Q: The target is an AsnC family transcriptional regulator from the TACK group, with this sequence: MVDVAIKAYVLFKVSSGAERELCRKISNLDEVLEASVIYGEYDLIAKVKVGDLPELETFLTEKMRTLPSVILTSTMIVAREYKGKSERNRMNTVNTKEKT

The starting binder is a nanobody: EVQLVESGGGVVQPGGSLRLSCAASGFTFSNYFMYWYRQAAGIERELIASIANPGITSYVDSVKGRFTISRDNSENTMYLQMNSLRAEDTGLYYCAKSGLGLTFRPGDESGYKYWGQGTLVTVSS

How does it sit on the target?

A: Every structure and change in binding described here is a computed prediction, not an experimental observation. Numbering runs sequentially along each chain, without an antibody scheme.

The binder's CDR1 and CDR2 cover a largely nonpolar patch around a target helix. Binder F33, S50 and A52 gather around target L53, binder I56 meets target I77, and binder Y35 hydrogen-bonds to target E57. In CDR3, L100 rests against target L60 and T61, while the backbones of L102 and F104 pair with a target strand at T75 and T73.

Q: Each round is compared with the parent sequence, the best design so far. How does G99P in CDR3 fare?

A: The calculation is indifferent, so glycine stays. Its backbone hydrogen-bonds to target E57, whereas proline, which has no amide hydrogen, only leans against that residue. Binder L102 also loses target I77, and binder G111 its bond to target R65. The contacts don't explain why these losses cost so little.

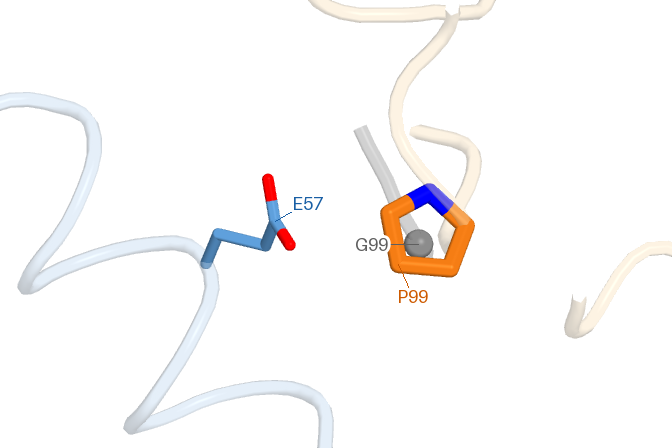
G99P beside target E57, with the old side chain gray, the new one orange and the target blue. The close-ups each come from a single predicted structure, whose polar contacts are dashed; a bond that most other predictions lack is treated as absent in the text.

Q: What about Y59R in CDR2?

A: It is neither favored nor disfavored, and is not kept. Tyrosine has no lasting contact and arginine only grazes target V2, which suggests a peripheral position.

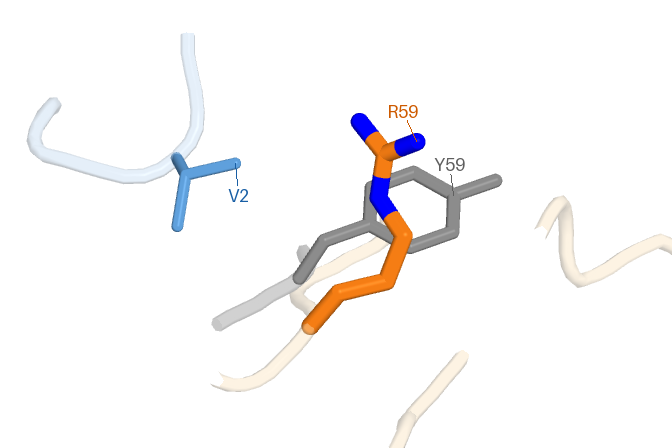
Y59R with target V2.

Q: And I51T, also in CDR2?

A: The result is about level, so isoleucine remains. Both residues just brush target L53, so the smaller, more polar threonine apparently changes little at the interface.

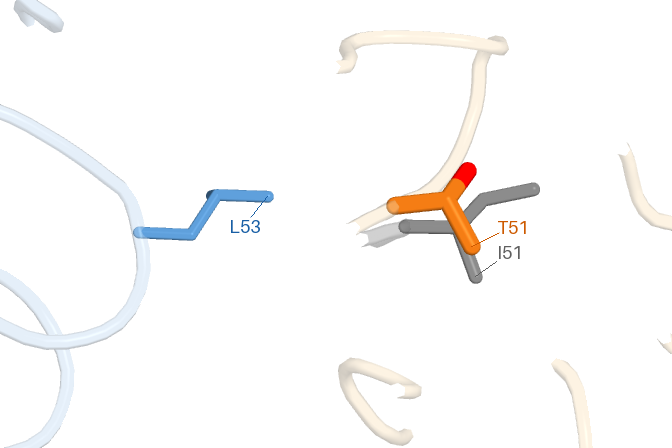
I51T with target L53.

Q: What happens with F33L in CDR1?

A: The calculation favors it, and it enters the parent sequence. Phenylalanine lies against target L53, L56, E57 and I77. Leucine only skims L53, E57 and I77, and binder L102 loses its contact with target I77. Reduced contact doesn't explain a gain, but a smaller, still nonpolar side chain may fit here more comfortably than a rigid ring.

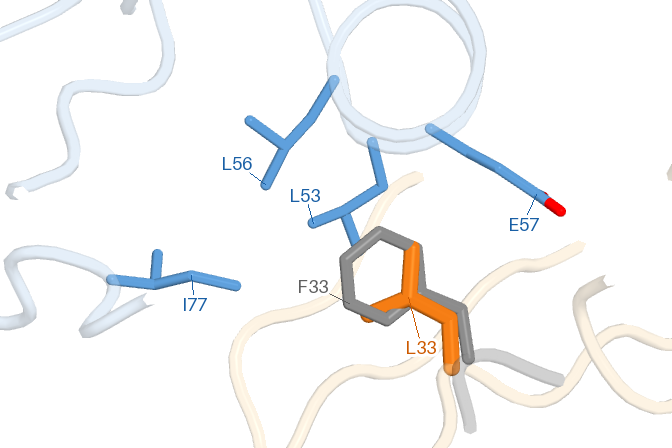
F33L among target L53, L56, E57 and I77.

Q: Back in CDR2, what does Y59F do?

A: It makes no appreciable difference, and tyrosine stays. With or without its hydroxyl, the ring has no settled contact with the target. A salt bridge appears between binder framework K64 and target D3, without evident benefit.

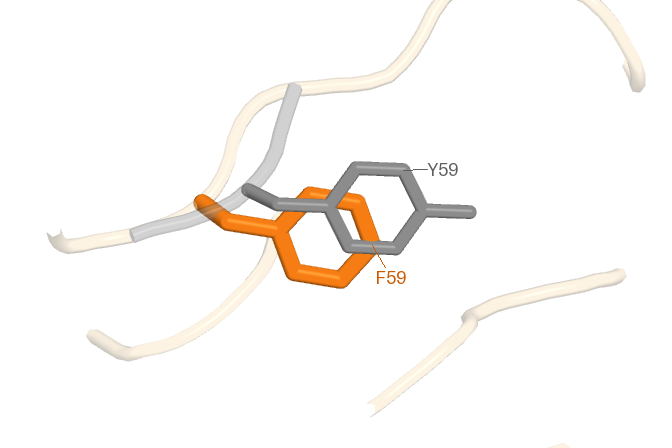
Y59F, with no target residue near enough to draw.

Q: How does L102S in CDR3 come out?

A: This swap is disfavored. Serine preserves the backbone hydrogen bond with target T75 but gives up leucine's packing against it. The nonpolar side chain seems to add something that strand pairing alone cannot supply.

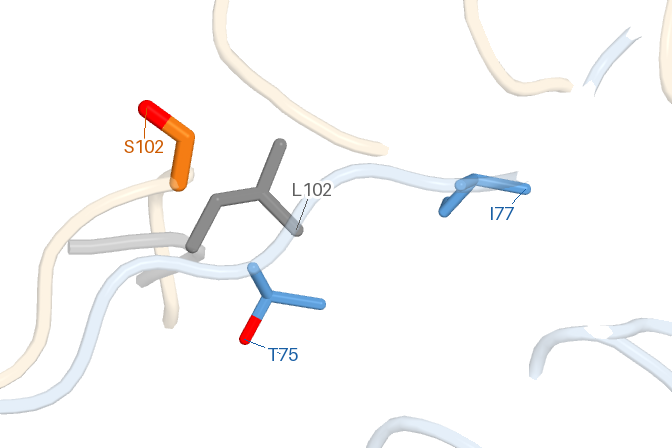
L102S with target T75 and I77.

Q: And L102Y at the same position?

A: The calculation disfavors that too, so leucine stays. Tyrosine keeps the backbone bond but rests on target I77 instead of T75, and binder K64 again pairs with target D3. Both replacements lose the packing against T75, which suggests that leucine's shape suits this spot.

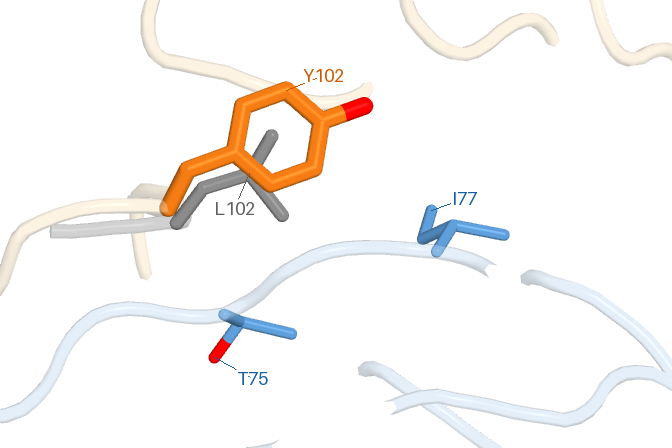
L102Y with target T75 and I77.

Q: What comes of S50E in CDR2?

A: It is disfavored and dropped. Serine touches target L53, and glutamate reaches P54 as well, but brings its negative charge close to target E57. Binder L47 loses target P54, and binder G99 loses its bond to target E57. Repulsion between like charges is a plausible cause.

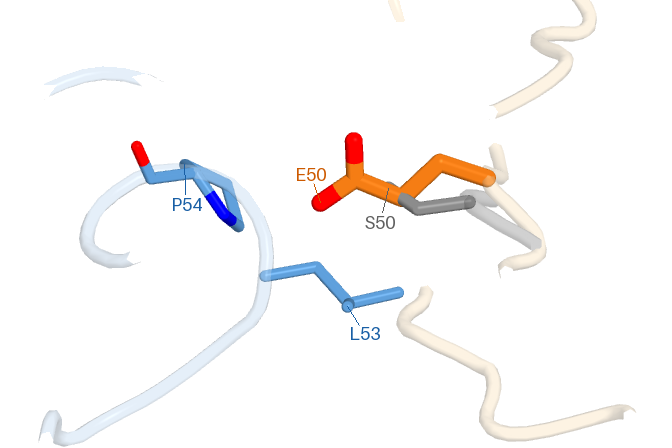
S50E with target L53 and P54.

Q: What about L33Q in CDR1?

A: The calculation strongly disfavors it, and leucine is retained. Glutamine settles against target L53 but lacks leucine's light contacts with target E57 and I77. The side chains are similar in size, so the likely penalty is placing a polar amide in greasy surroundings with no hydrogen bond to the target.

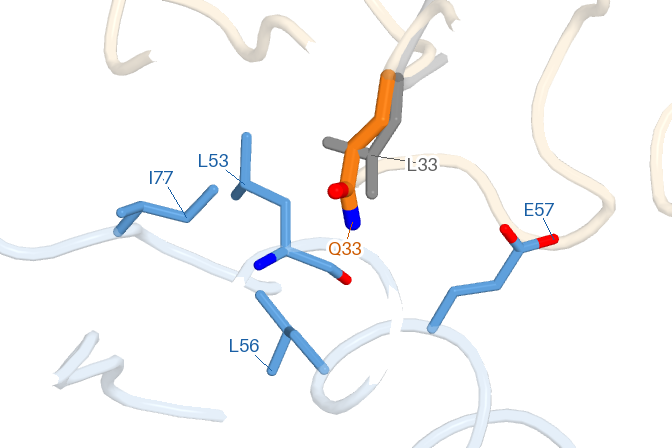
L33Q among target L53, L56, E57 and I77.

Q: How does S58M in CDR2 fare?

A: It comes out about even, so serine remains. Serine lightly touches target D52 and L53, while methionine lies against both and extends to target V4 and I6. Binder L33 also sits more firmly on target L53. The extra contact brings no predicted advantage, for reasons the structure leaves unclear.

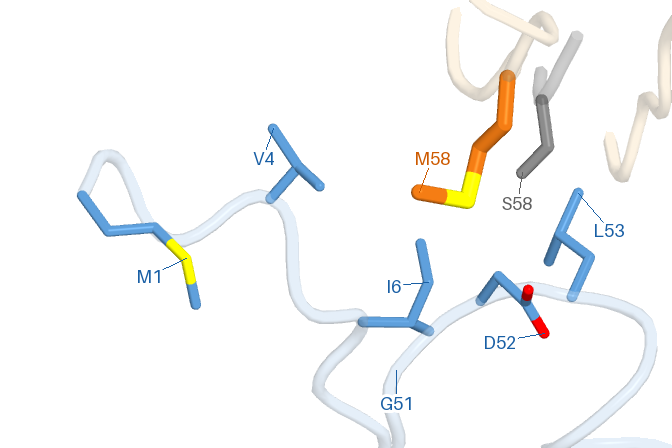
S58M with target M1, V4, I6, G51, D52 and L53.

Q: And A52L, in the same loop?

A: Leucine is disfavored here, and alanine stays. Alanine already meets target L53, and leucine adds target I77. That doesn't explain the setback, though the added bulk may crowd a patch that binder L33 and I56 also approach.

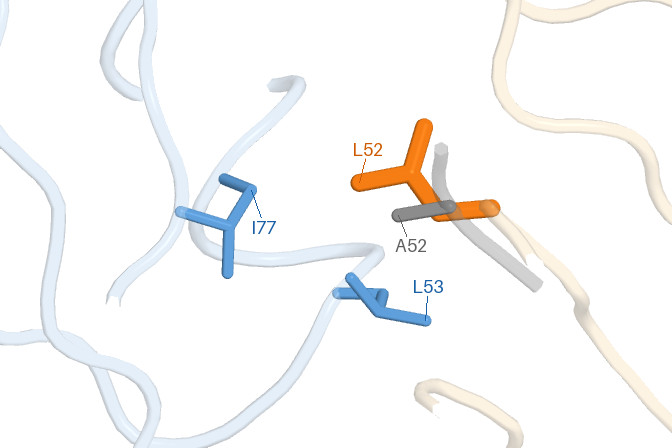
A52L with target L53 and I77.

Q: What does G99R do in CDR3?

A: It is favored by the calculation and joins the parent sequence. Arginine keeps glycine's backbone hydrogen bond to target E57, and the salt bridge from binder K64 to target D3 appears. That bridge also accompanies swaps that bring no gain, so it is a weak explanation. A positive charge, which both glycine and proline lack, may suit the acidic surroundings of target E57, although arginine forms no salt bridge itself.

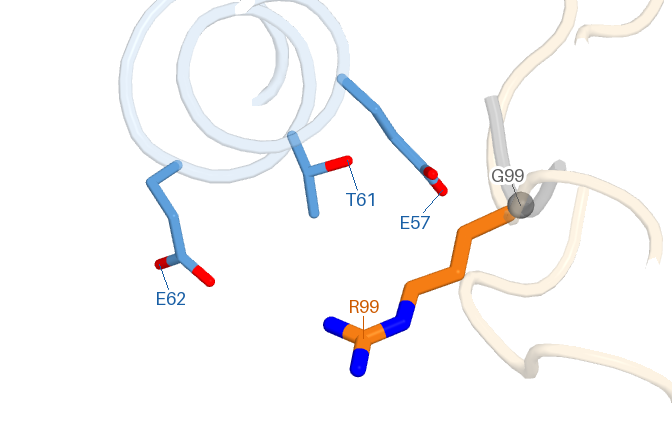
G99R with target E57, T61 and E62.

Q: Further along CDR3, how about G111P?

A: The calculation favors it, so it is carried forward. In the parent sequence G111 no longer has a stable target contact, and proline makes none either, but binder F104 gains contact with target M64. Proline restricts the backbone, so it may help indirectly by holding the loop in a suitable shape.

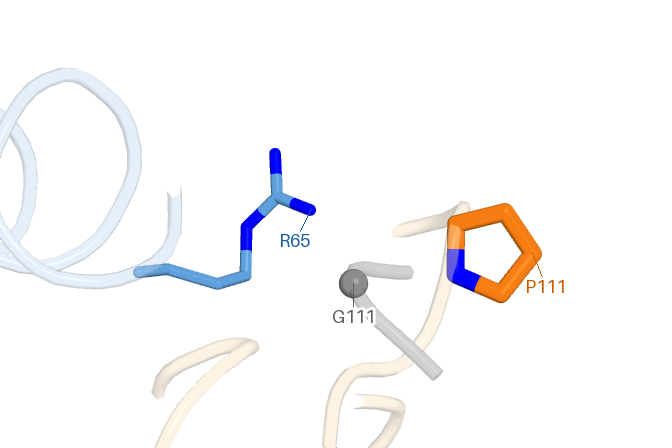
G111P with target R65.

Q: What happens when S98A and L102G are made together in CDR3?

A: The pair is strongly disfavored, and neither is kept. In the parent sequence, binder S98 touches target E57, while binder L102 hydrogen-bonds through its backbone to target T75 and lies against T75 and I77. The variant cannot be placed reliably on the target, so its contacts are unknown. Losing leucine's packing and loosening the strand could hurt, in line with the earlier rounds at 102, but the share due to S98A cannot be separated.

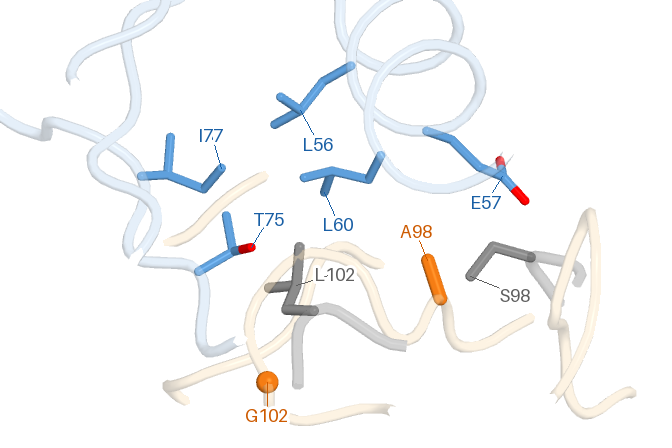
S98A and L102G with target L56, E57, L60, T75 and I77.

Q: And E109L with S110E, also in CDR3?

A: Together they are favored, and both enter the parent sequence. Binder E109 touches target R65 and forms a salt bridge with it. Leucine gives up the bridge and rests against target T61 and R65, while position 110 stays out of regular contact before and after. Nonpolar packing may be worth more here than the charge pair, but neither swap can be credited alone.

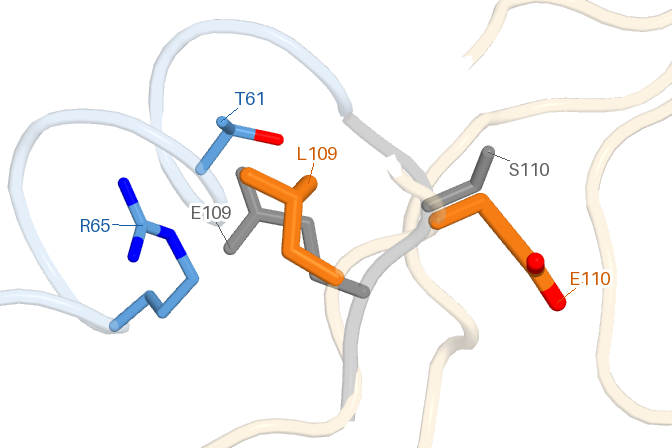
E109L and S110E with target T61 and R65.

Q: What about L109R?

A: The calculation disfavors it, so leucine stays. Arginine loses the contacts with target T61 and R65 and finds no lasting replacement. Its positive charge may keep it away from R65, which both glutamate and leucine can lie against.

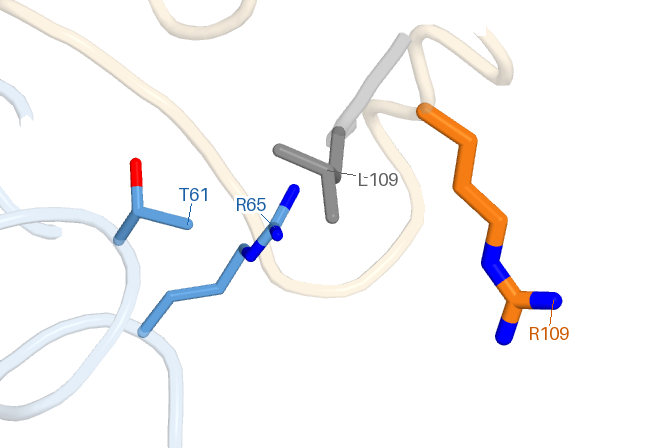
L109R with target T61 and R65.

Q: Which design is best overall?

A: The one carrying F33L, G99R, E109L, S110E and G111P. The calculation strongly favors it over the start, and its interface is predicted with confidence. Its sequence is: EVQLVESGGGVVQPGGSLRLSCAASGFTFSNYLMYWYRQAAGIERELIASIANPGITSYVDSVKGRFTISRDNSENTMYLQMNSLRAEDTGLYYCAKSRLGLTFRPGDLEPYKYWGQGTLVTVSS

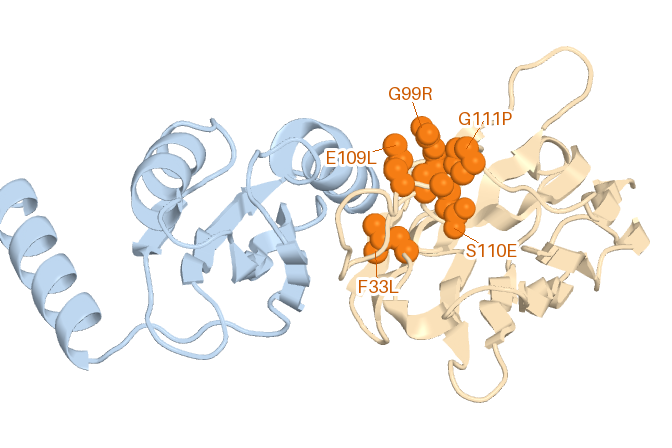
The whole final complex, with the target pale blue, the binder pale orange and the side chains that differ from the start as orange spheres.

Q: What does this target want from a binder?

A: The predictions favor modestly sized side chains around target L53 and I77: leucine at binder position 33, small residues at 50 and 52, and binder I56 alongside. Target E57 takes hydrogen bonds from binder Y35 and the backbone at 99, where arginine is preferred to glycine.

CDR3 carries much of the remaining modelled interface. Binder L102 and F104 pair with the target strand at T75 and T73, with leucine the best residue tried at 102. Binder L100, F104 and L109 together cover target L60, T61, M64 and R65, and proline is favored at binder position 111 without direct contact.

On the binder, the predictions argue against glutamine at 33, glutamate at 50 near target E57, leucine's bulk at 52, serine or tyrosine at 102, and arginine at 109 near target R65. The swaps tried at 51, 58 and 59 matter little, and more contact alone does not mean better predicted binding.